Student: Our target is the toxin component of a toxin-antitoxin system, a PIN-family protein from an Omnitrophica bacterium, possibly one domain of it. The binder is an 85-residue minibinder. Here are the sequences.
Target: MRIVCDTNVIVSGLLFGGKARDILSRIARGQITNHTSRILLSELEEVLSRPKFGLQPEQAIHLISLVRETFDIVHPKQSVSAVRADPDDGEVVAVAIESGSEYIVSGDNHLLDLKNWDQISILPPAEFLWKIGE
Starting binder: SEEERAERRRAVQRSLSGFLIKMERLLYKGKIERAIEAFRAFARYYDLDEGEIEEIIEELRRFFRETRDRRALRGLDRLERLLRR

Structure prediction before any mutation:
């Protein structure tokens, strides 16, 4: 199964647990292949460095290293501009297209309001877990 | 002090989810020596006591039982034995 999690789902799973952590655990065990890009990894690194999370720099580095070892990196050739309200959501869709992903997992209303992009279903974490056989 | 212990617990909690994911990946892939190194480094960094270590091992065991991951369970059993040395 091939998917793309948005940055906030990844942060939630790495730092807070819950449904997002359950998804990351399935990825870590090879049951699901999550895809990312250099742009999305740069965004994750920036978010993890924010003072409100209280991470020491070495902790943030270890989390990024874990993600680089666990996710598949793809390189979209073209951006997706159809998500006009938030350009960062376009990168998530571009990664999903390039990787042949079946799902985008996001809590972002801009992405969720699309419901799908061609054959790619866009779902929040709890609904995604329920759909794949809970 | 109480304040120092409380701050340590918060720091552990912030790192625990990511650490558990790392352990799950290493044990799933059969990388037992790397898993032992990672667990010992985490335990030393946060000065975990034996009770805290046991709680983390039991959480991993519970997860692998629920997902019926027999390879990871065998790896976890070996890890537990080697950590007690």
């Amino acid at each position: 199964m091939r998917i793309v999690c948005d940055t906030n789902v990844i942060v939630s799973g790495l730092l807070f647990g819950g449904k997002a952590r359950d998804i990351l655990s399935r990825i870590a065990r090879g049951q699901i292949t999550n895809h990312t890009s250099r742009i999305l990894l740069s965004e994750l690194e920036e978010v993890l460095s924010r003072p409100k999370f209280g991470l020491q720099p070495e902790q943030a580095i270890h989390l990024i290293s874990l993600v680089r070892e666990t996710f598949d990196i793809v390189h979209p050739k073209q951006s997706v501009s159809a998500v006009r309200a938030d350009p960062d959501d376009g990168e998530v869709v571009a990664v999903a297209i390039e990787s042949g992903s079946e799902y985008i997992v996001s809590g972002d209303n801009h992405l969720l309001d699309l419901k799908n992009w061609d054959q790619i279903s866009i779902l929040p974490p709890a609904e995604f877990l329920w759909k794949i056989g809970e | 002090s109480e304040e120092e212990r409380a701050e340590r617990r918060r720091a552990v909690q912030r790192s625990l989810s990511g650490f558990l994911i790392k352990m799950e990946r290493l044990l799933y892939k059969g990388k037992i020596e790397r898993a032992i190194e990672a667990f010992r480094a985490f335990a030393r960094y946060y000065d975990l006591d034996e009770g805290e270590i046991e709680e983390i091992i039991e959480e991993l065991r519970r997860f692998f039982r629920e997902t019926r991951d027999r390879r990871a369970l065998r790896g976890l059993d070996r890890l537990e034995r080697l950590l007690r040395r």
What does the site look like?

Tutor: It is mostly helical. One part runs from the target's G13 to R29, with leucines L14, L15 and L24 beside the polar or charged R21, D22, S25 and R29. The other runs from F53 to T70 and offers Q59, L63 and L66. The binder's helix 1 does most of the work, helped by helix 3. Keep in mind that the structures and the binding verdicts alike are computed; nobody has measured them.

Student: First round, on helix 1. I'm tempted to drop L20I from the panel. Would that mean missing a better binder?

Tutor: Yes, keep it: predicted binding improves by a large margin, and L20I joins the current lead. The contacts don't really explain why. Binder L20 lies against the target's R21, and I20 hardly meets it. Nearby, binder I21 and E24 gain packing on the target's S25, but E24 loses its salt bridge to R21.

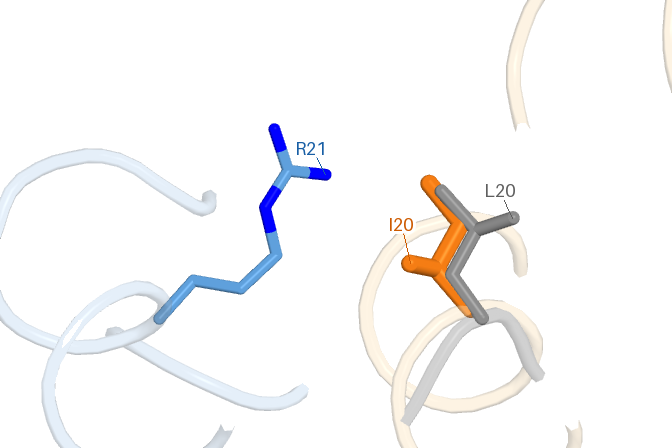
Close-up of L20I near the target's R21, with the old side chain gray, the new one orange and the target blue. Here and below, any dashes link polar atoms that lie close in one sampled model; the text goes by what most predictions agree on, which may be fewer bonds.

Student: If S15G were made, also on helix 1, would you call the result a stronger or weaker binder?

Tutor: Weaker, by prediction, so S15 stays. Binder S15 hydrogen-bonds to the target's Q59, and G15 has no side chain to reach anything. Glycine also tends to loosen a helix, which may add to the cost.

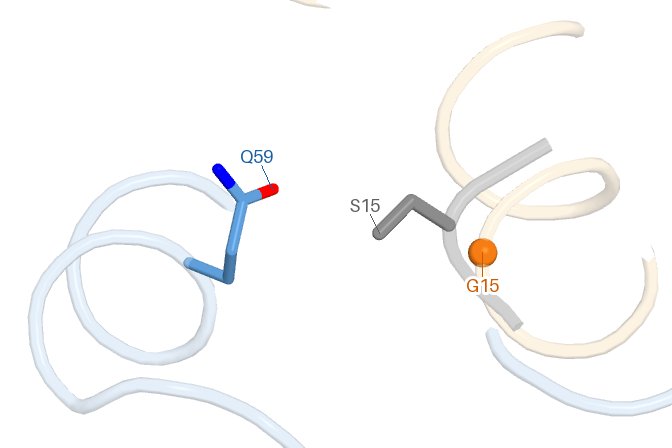
Close-up of S15G beside the target's Q59.

Student: Would the I21L variant be preferred over the current lead for engaging the target?

Tutor: No, the current lead is predicted to bind far better. Binder I21 sits in the middle of helix 1's contact face, against the target's R21, L24, S25 and L66. With L21 the model can't settle on a docked arrangement, so there are no new contacts to compare. Both side chains are greasy and equal in size, so the difference in shape is the likeliest culprit.

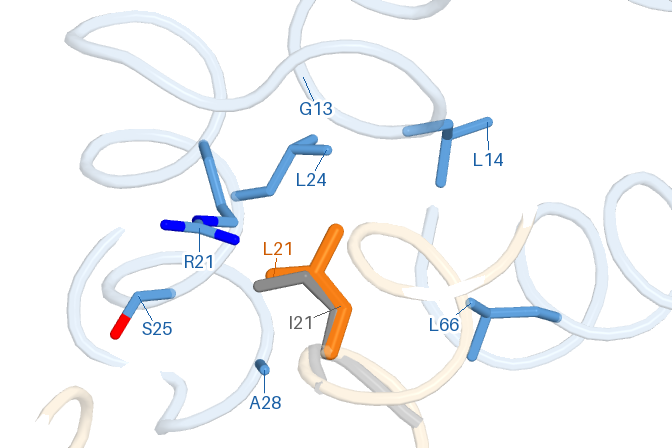
Close-up of I21L, laid onto the earlier design's pose, among the target's R21, L24, S25 and L66.

Student: Now helix 3. How does F63Y look for binding?

Tutor: Promising: predicted binding improves, and F63Y joins L20I in the current lead. Binder F63 packs on the target's R21 and S25. Y63 keeps that packing and adds hydrogen bonds to D22 and to the backbone of R21 and D22. The ring stays and a hydroxyl arrives, which plausibly suits a spot that is partly greasy and partly polar.

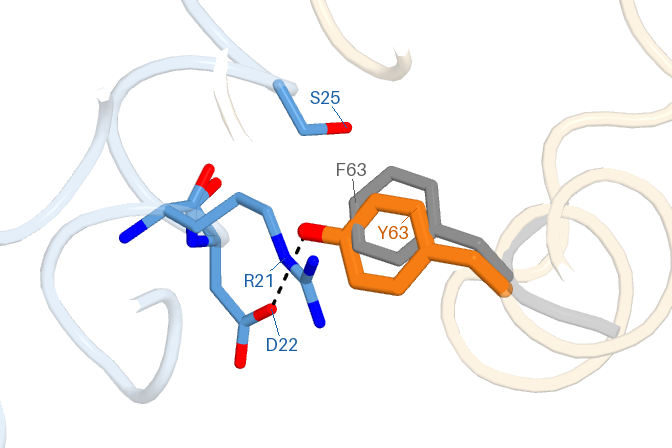
Close-up of F63Y with the target's R21, D22 and S25.

Student: Back to helix 1. Is S17D likely to make the binder stickier toward the target?

Tutor: No, it is likely to be far less sticky. Binder S17 is small. It nestles against the target's L14 and L15 and hydrogen-bonds to the backbone of the target's G17. With D17 the predicted docking falls apart. A charge placed against leucines is a probable reason.

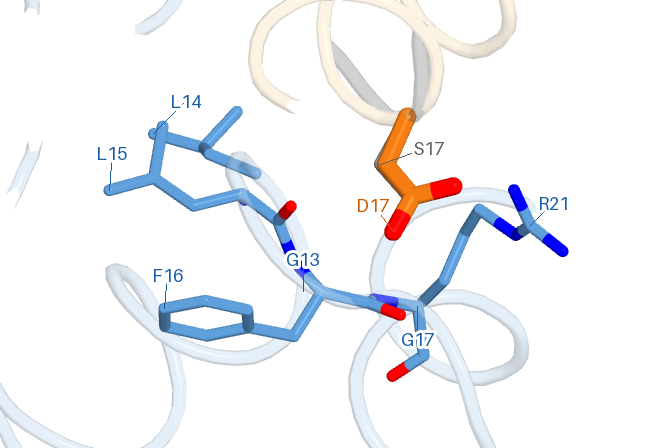
Close-up of S17D, laid onto the earlier design's pose, near the target's L14, L15 and G17.

Student: Does the Y45F variant, on helix 2, hold on to the target more tightly?

Tutor: Seemingly not; its predicted grip stays similar, and Y45 remains. Binder Y45 rests on the target's Q59, while F45 leans on Q56 and E58 instead. The hydroxyl makes no hydrogen bond to the target here, so losing it probably costs little.

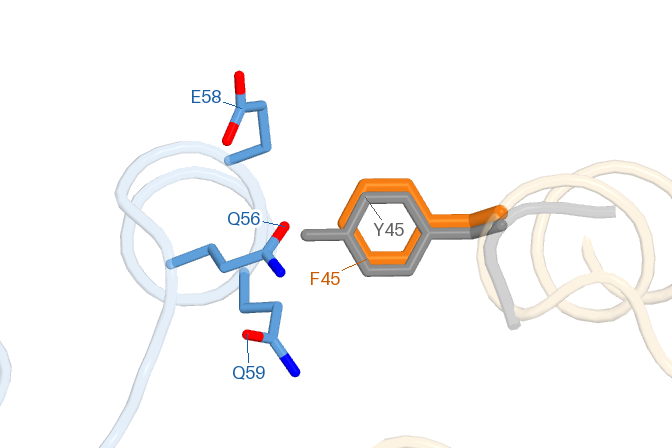
Close-up of Y45F with the target's Q56, E58 and Q59.

Student: I'm tempted to drop E24R from the panel. Would that mean missing a better binder?

Tutor: No, drop it: predicted binding declines sharply. Binder E24, on helix 1, forms a salt bridge with the target's R29 and a hydrogen bond to S25. R24 leaves no trustworthy docked model. It puts a positive charge where the target already has one, so repulsion is a reasonable guess.

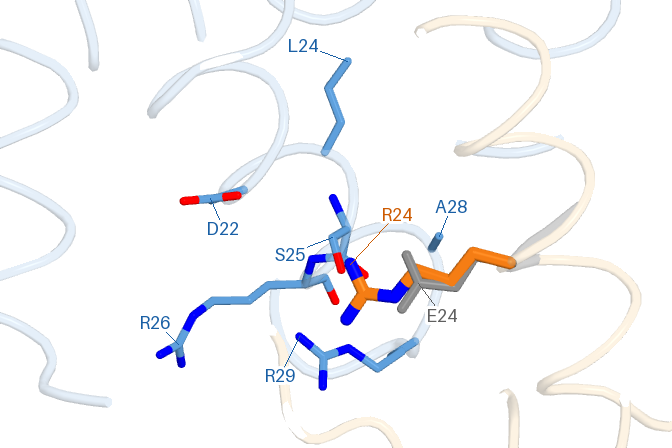
Close-up of E24R, laid onto the earlier design's pose, near the target's S25 and R29.

Student: If E33R were made, would you call the result a stronger or weaker binder?

Tutor: Neither; it is predicted to be comparable to before, and E33 stays. This helix 2 position has no lasting contact with the target as E33 or as R33. Even a full charge reversal seems to matter little out there.

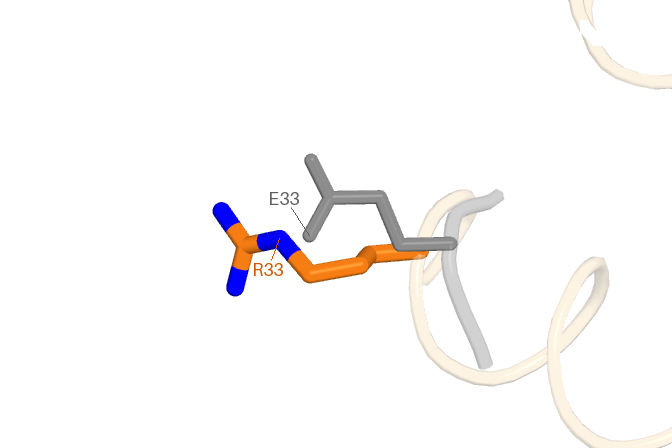
Close-up of E33R, where no target residue is close enough to be drawn.

Student: Would the R14K variant be preferred over the current lead for engaging the target?

Tutor: No; neither is predicted to bind better, so R14 stays. At this end of helix 1, binder R14 only grazes the target's L15, F53 and G54. K14 does much the same and also brushes L14. The positive charge is kept and the contacts are light either way, which fits a flat result.

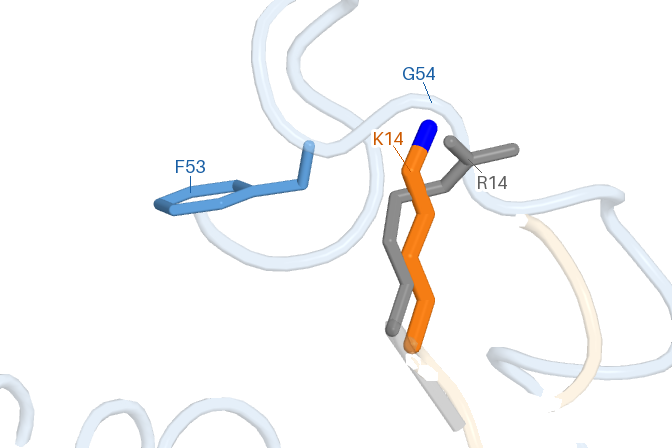
Close-up of R14K near the target's F53 and G54.

Student: S17 again, this time with the opposite charge. How does S17R look for binding?

Tutor: Poor; predicted binding deteriorates badly. The small S17, with its packing on the target's L14 and L15 and its hydrogen bond to the G17 backbone, gives way to a long, charged side chain, and the model finds no reliable way to dock it. Since D17 fails too, the sign of the charge is probably not the whole problem; bulk and charge of either kind look unwelcome.

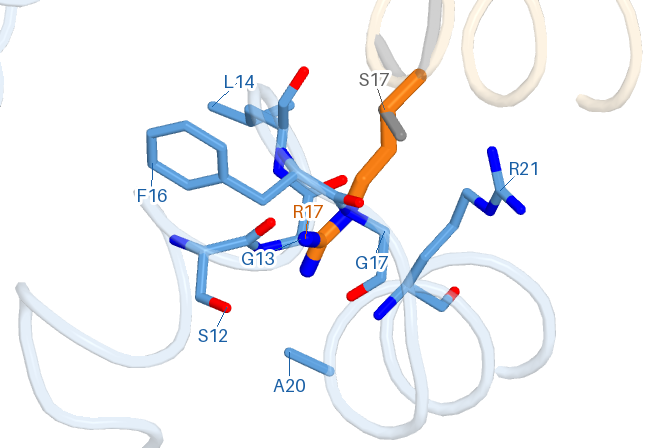
Close-up of S17R, laid onto the earlier design's pose, near the target's L14, G17 and R21.

Student: Is E24D likely to make the binder stickier toward the target? It keeps the negative charge.

Tutor: No, it is likely to be far less sticky. Binder E24 bridges to the target's R29 and hydrogen-bonds to S25, but with D24 the docked arrangement can't be trusted. Charge alone doesn't seem to be enough. Aspartate is shorter, so reach may be what is missing.

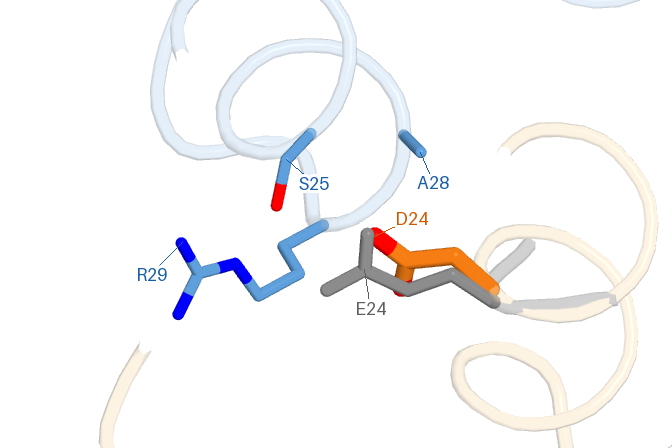
Close-up of E24D, laid onto the earlier design's pose, with the target's S25, A28 and R29.

Student: Does the Y63E variant hold on to the target more tightly?

Tutor: Seemingly not; its predicted grip loosens, and Y63 stays. E63 gains salt bridges to the target's R21 and R29. It gives up Y63's hydrogen bonds to D22 and to the backbone of R21 and D22, along with the packing on R21 and S25. Contacts shift elsewhere too, so the cause isn't clean, but a negative charge near the target's acidic D22 may not help.

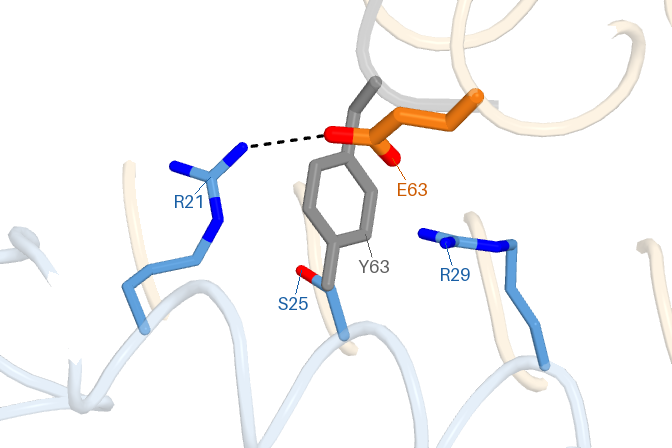
Close-up of Y63E, with the old binder laid onto the new pose, near the target's R21, S25 and R29.

Student: I'm tempted to drop S17E from the panel. Would that mean missing a better binder?

Tutor: No, drop it; predicted binding declines steeply. What S17 offers, a snug fit on the target's L14 and L15 plus a hydrogen bond to the G17 backbone, has no counterpart we can read for E17, because the model commits to no pose. As with D17 and R17, a larger, charged side chain seems a bad match for this leucine-lined spot.

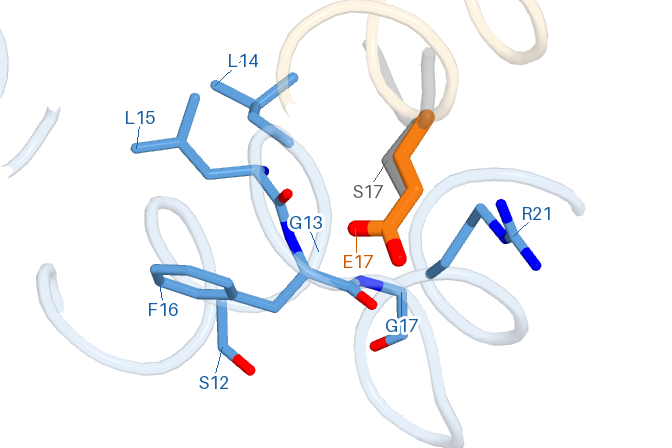
Close-up of S17E, laid onto the earlier design's pose, near the target's L14, L15 and G17.

Student: If Y45L were made, would you call the result a stronger or weaker binder?

Tutor: Neither; the prediction is comparable to before, and Y45 stays. Packing moves from the target's Q59 to Q56. Tyrosine, phenylalanine and leucine come out alike here, so an aromatic ring doesn't appear to be required.

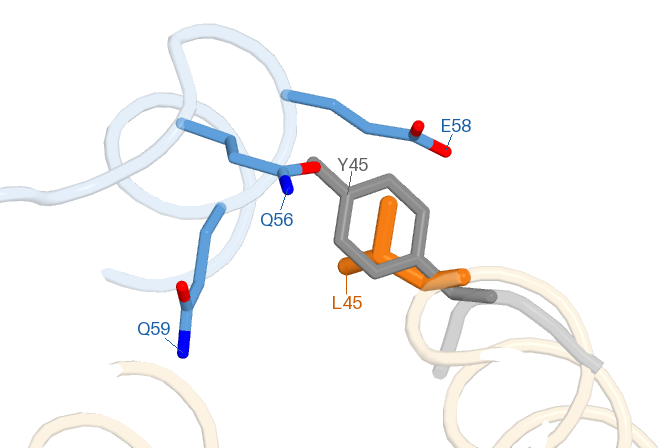
Close-up of Y45L with the target's Q56, E58 and Q59.

Student: Would the E24K variant be preferred over the current lead for engaging the target?

Tutor: No, the current lead is predicted to bind far better. E24's salt bridge to the target's R29 can't survive a switch to lysine, and no dependable pose emerges for K24. Like R24, it sets positive against positive, the likely trouble.

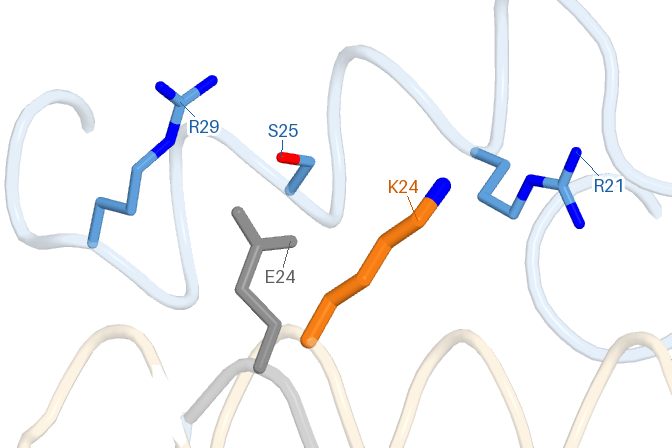
Close-up of E24K, laid onto the earlier design's pose, near the target's R21, S25 and R29.

Student: How does S15A look for binding?

Tutor: Unremarkable, with predicted binding unchanged, so S15 stays. A15 loses the hydrogen bond to the target's Q59 and only grazes that residue. That bond therefore seems dispensable, which makes glycine's flexibility the better suspect for the weaker S15G.

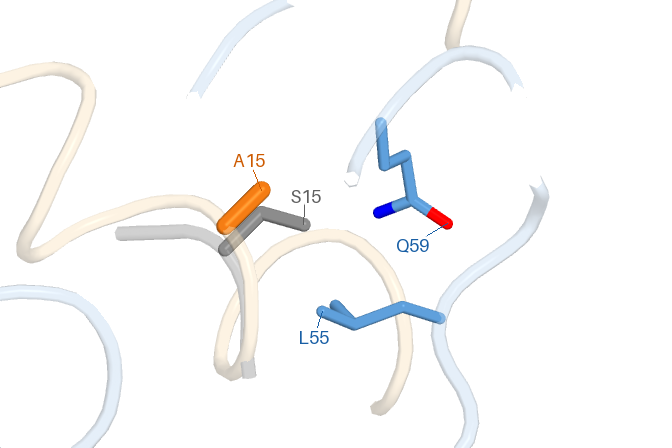
Close-up of S15A near the target's L55 and Q59.

Student: Is D69E, in the loop near the binder's C-terminal end, likely to make the binder stickier toward the target?

Tutor: No, it is likely to be much less sticky. Binder D69 packs on the target's R29 and forms a salt bridge with it. E69 has the same charge, yet the model loses confidence in the whole docking. The extra length is the obvious difference, so this spot may fit only the shorter acid.

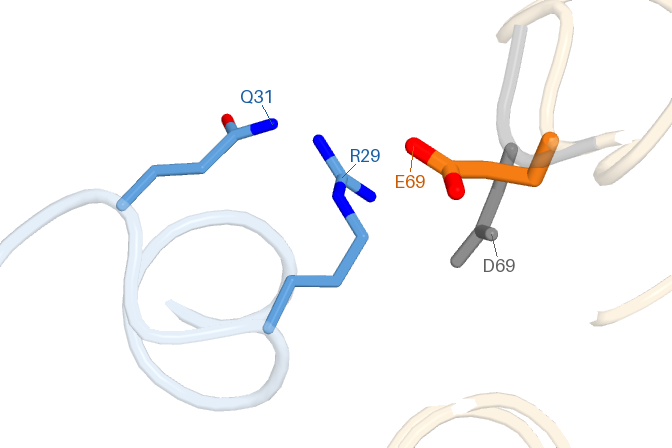
Close-up of D69E near the target's R29 and Q31.

Student: Does the S15M variant hold on to the target more tightly?

Tutor: Seemingly yes: binding is predicted to improve, and S15M joins L20I and F63Y in the current lead. M15 trades the hydrogen bond to the target's Q59 for packing on both Q59 and L63. A longer, greasy side chain probably covers surface that serine and alanine are too small to reach.

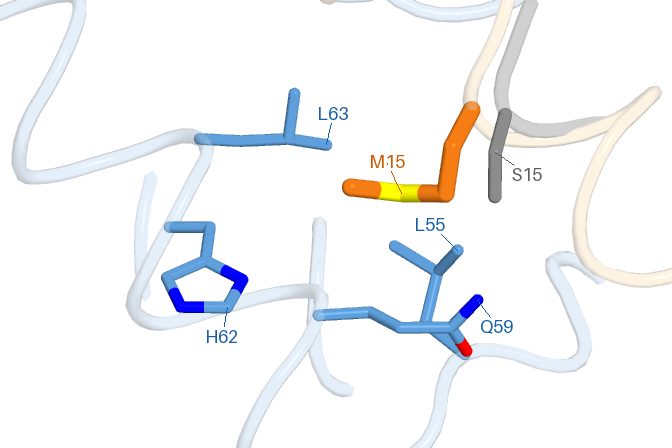
Close-up of S15M with the target's L55, Q59, H62 and L63.

Student: With M15 in place, I'd like to retest a mutation. I'm tempted to drop E24D from the panel. Would that mean missing a better binder?

Tutor: No, drop it; predicted binding again falls a long way. This time there is a pose to read. D24 keeps the salt bridge and packing with the target's R29 but loses both the hydrogen bond to S25 and the packing on it. The shorter side chain likely falls short of S25, though a few neighbouring contacts shift as well.

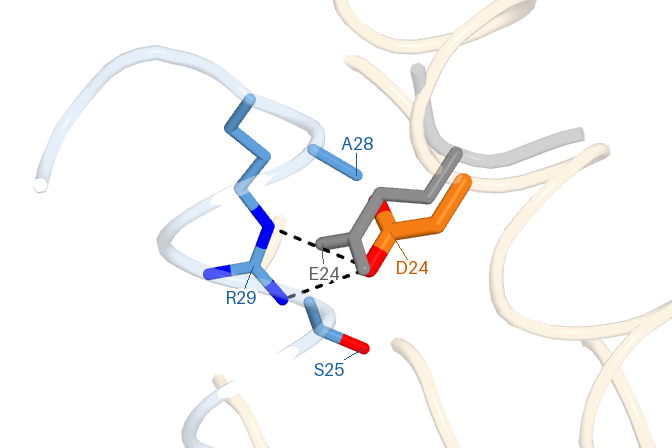
Close-up of E24D with the target's S25, A28 and R29.

Student: So which design comes out on top?

Tutor: The one carrying L20I/F63Y/S15M, predicted to bind far better than the starting design.
Final binder: SEEERAERRRAVQRMLSGFIIKMERLLYKGKIERAIEAFRAFARYYDLDEGEIEEIIEELRRYFRETRDRRALRGLDRLERLLRR

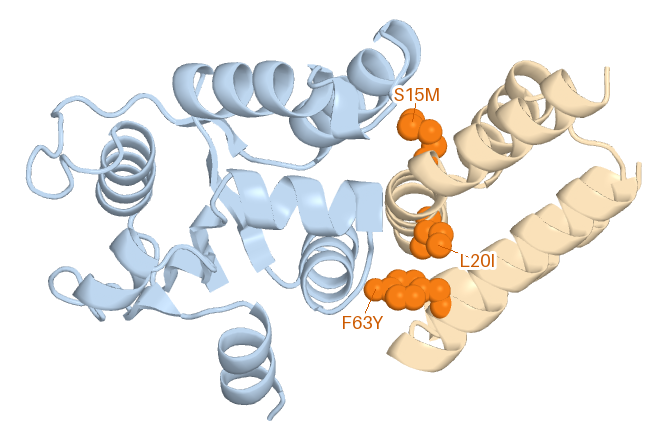
The whole final complex, target pale blue and binder pale orange, with the side chains that differ from the start as orange spheres.

Student: What does this target want from a binder, then?

Tutor: The predictions favor a helix 1 that fits closely. Position 17 should stay small and uncharged against the target's L14 and L15: aspartate, glutamate and arginine all fail there. Position 21 wants isoleucine, since even leucine fails. Position 24 wants glutamate, long enough for S25 and negative for R29; aspartate, lysine and arginine all lose badly. Position 15 rewards a longer greasy side chain over Q59 and L63, tolerates serine or alanine, and suffers with glycine. Isoleucine beats leucine at position 20, for reasons the contacts leave open.

Student: And beyond helix 1?

Tutor: At position 63, the predictions favor an aromatic ring with a hydroxyl, facing R21, D22 and S25; phenylalanine is weaker, and so is glutamate, despite its new salt bridges. Position 69 favors aspartate for R29, not the longer glutamate. Positions 14, 33 and 45 tolerate the swaps tried, so they offer room for other needs. Above all, avoid positive charge facing R29, charge against the leucines, and the assumption that matching charge is enough: length matters too.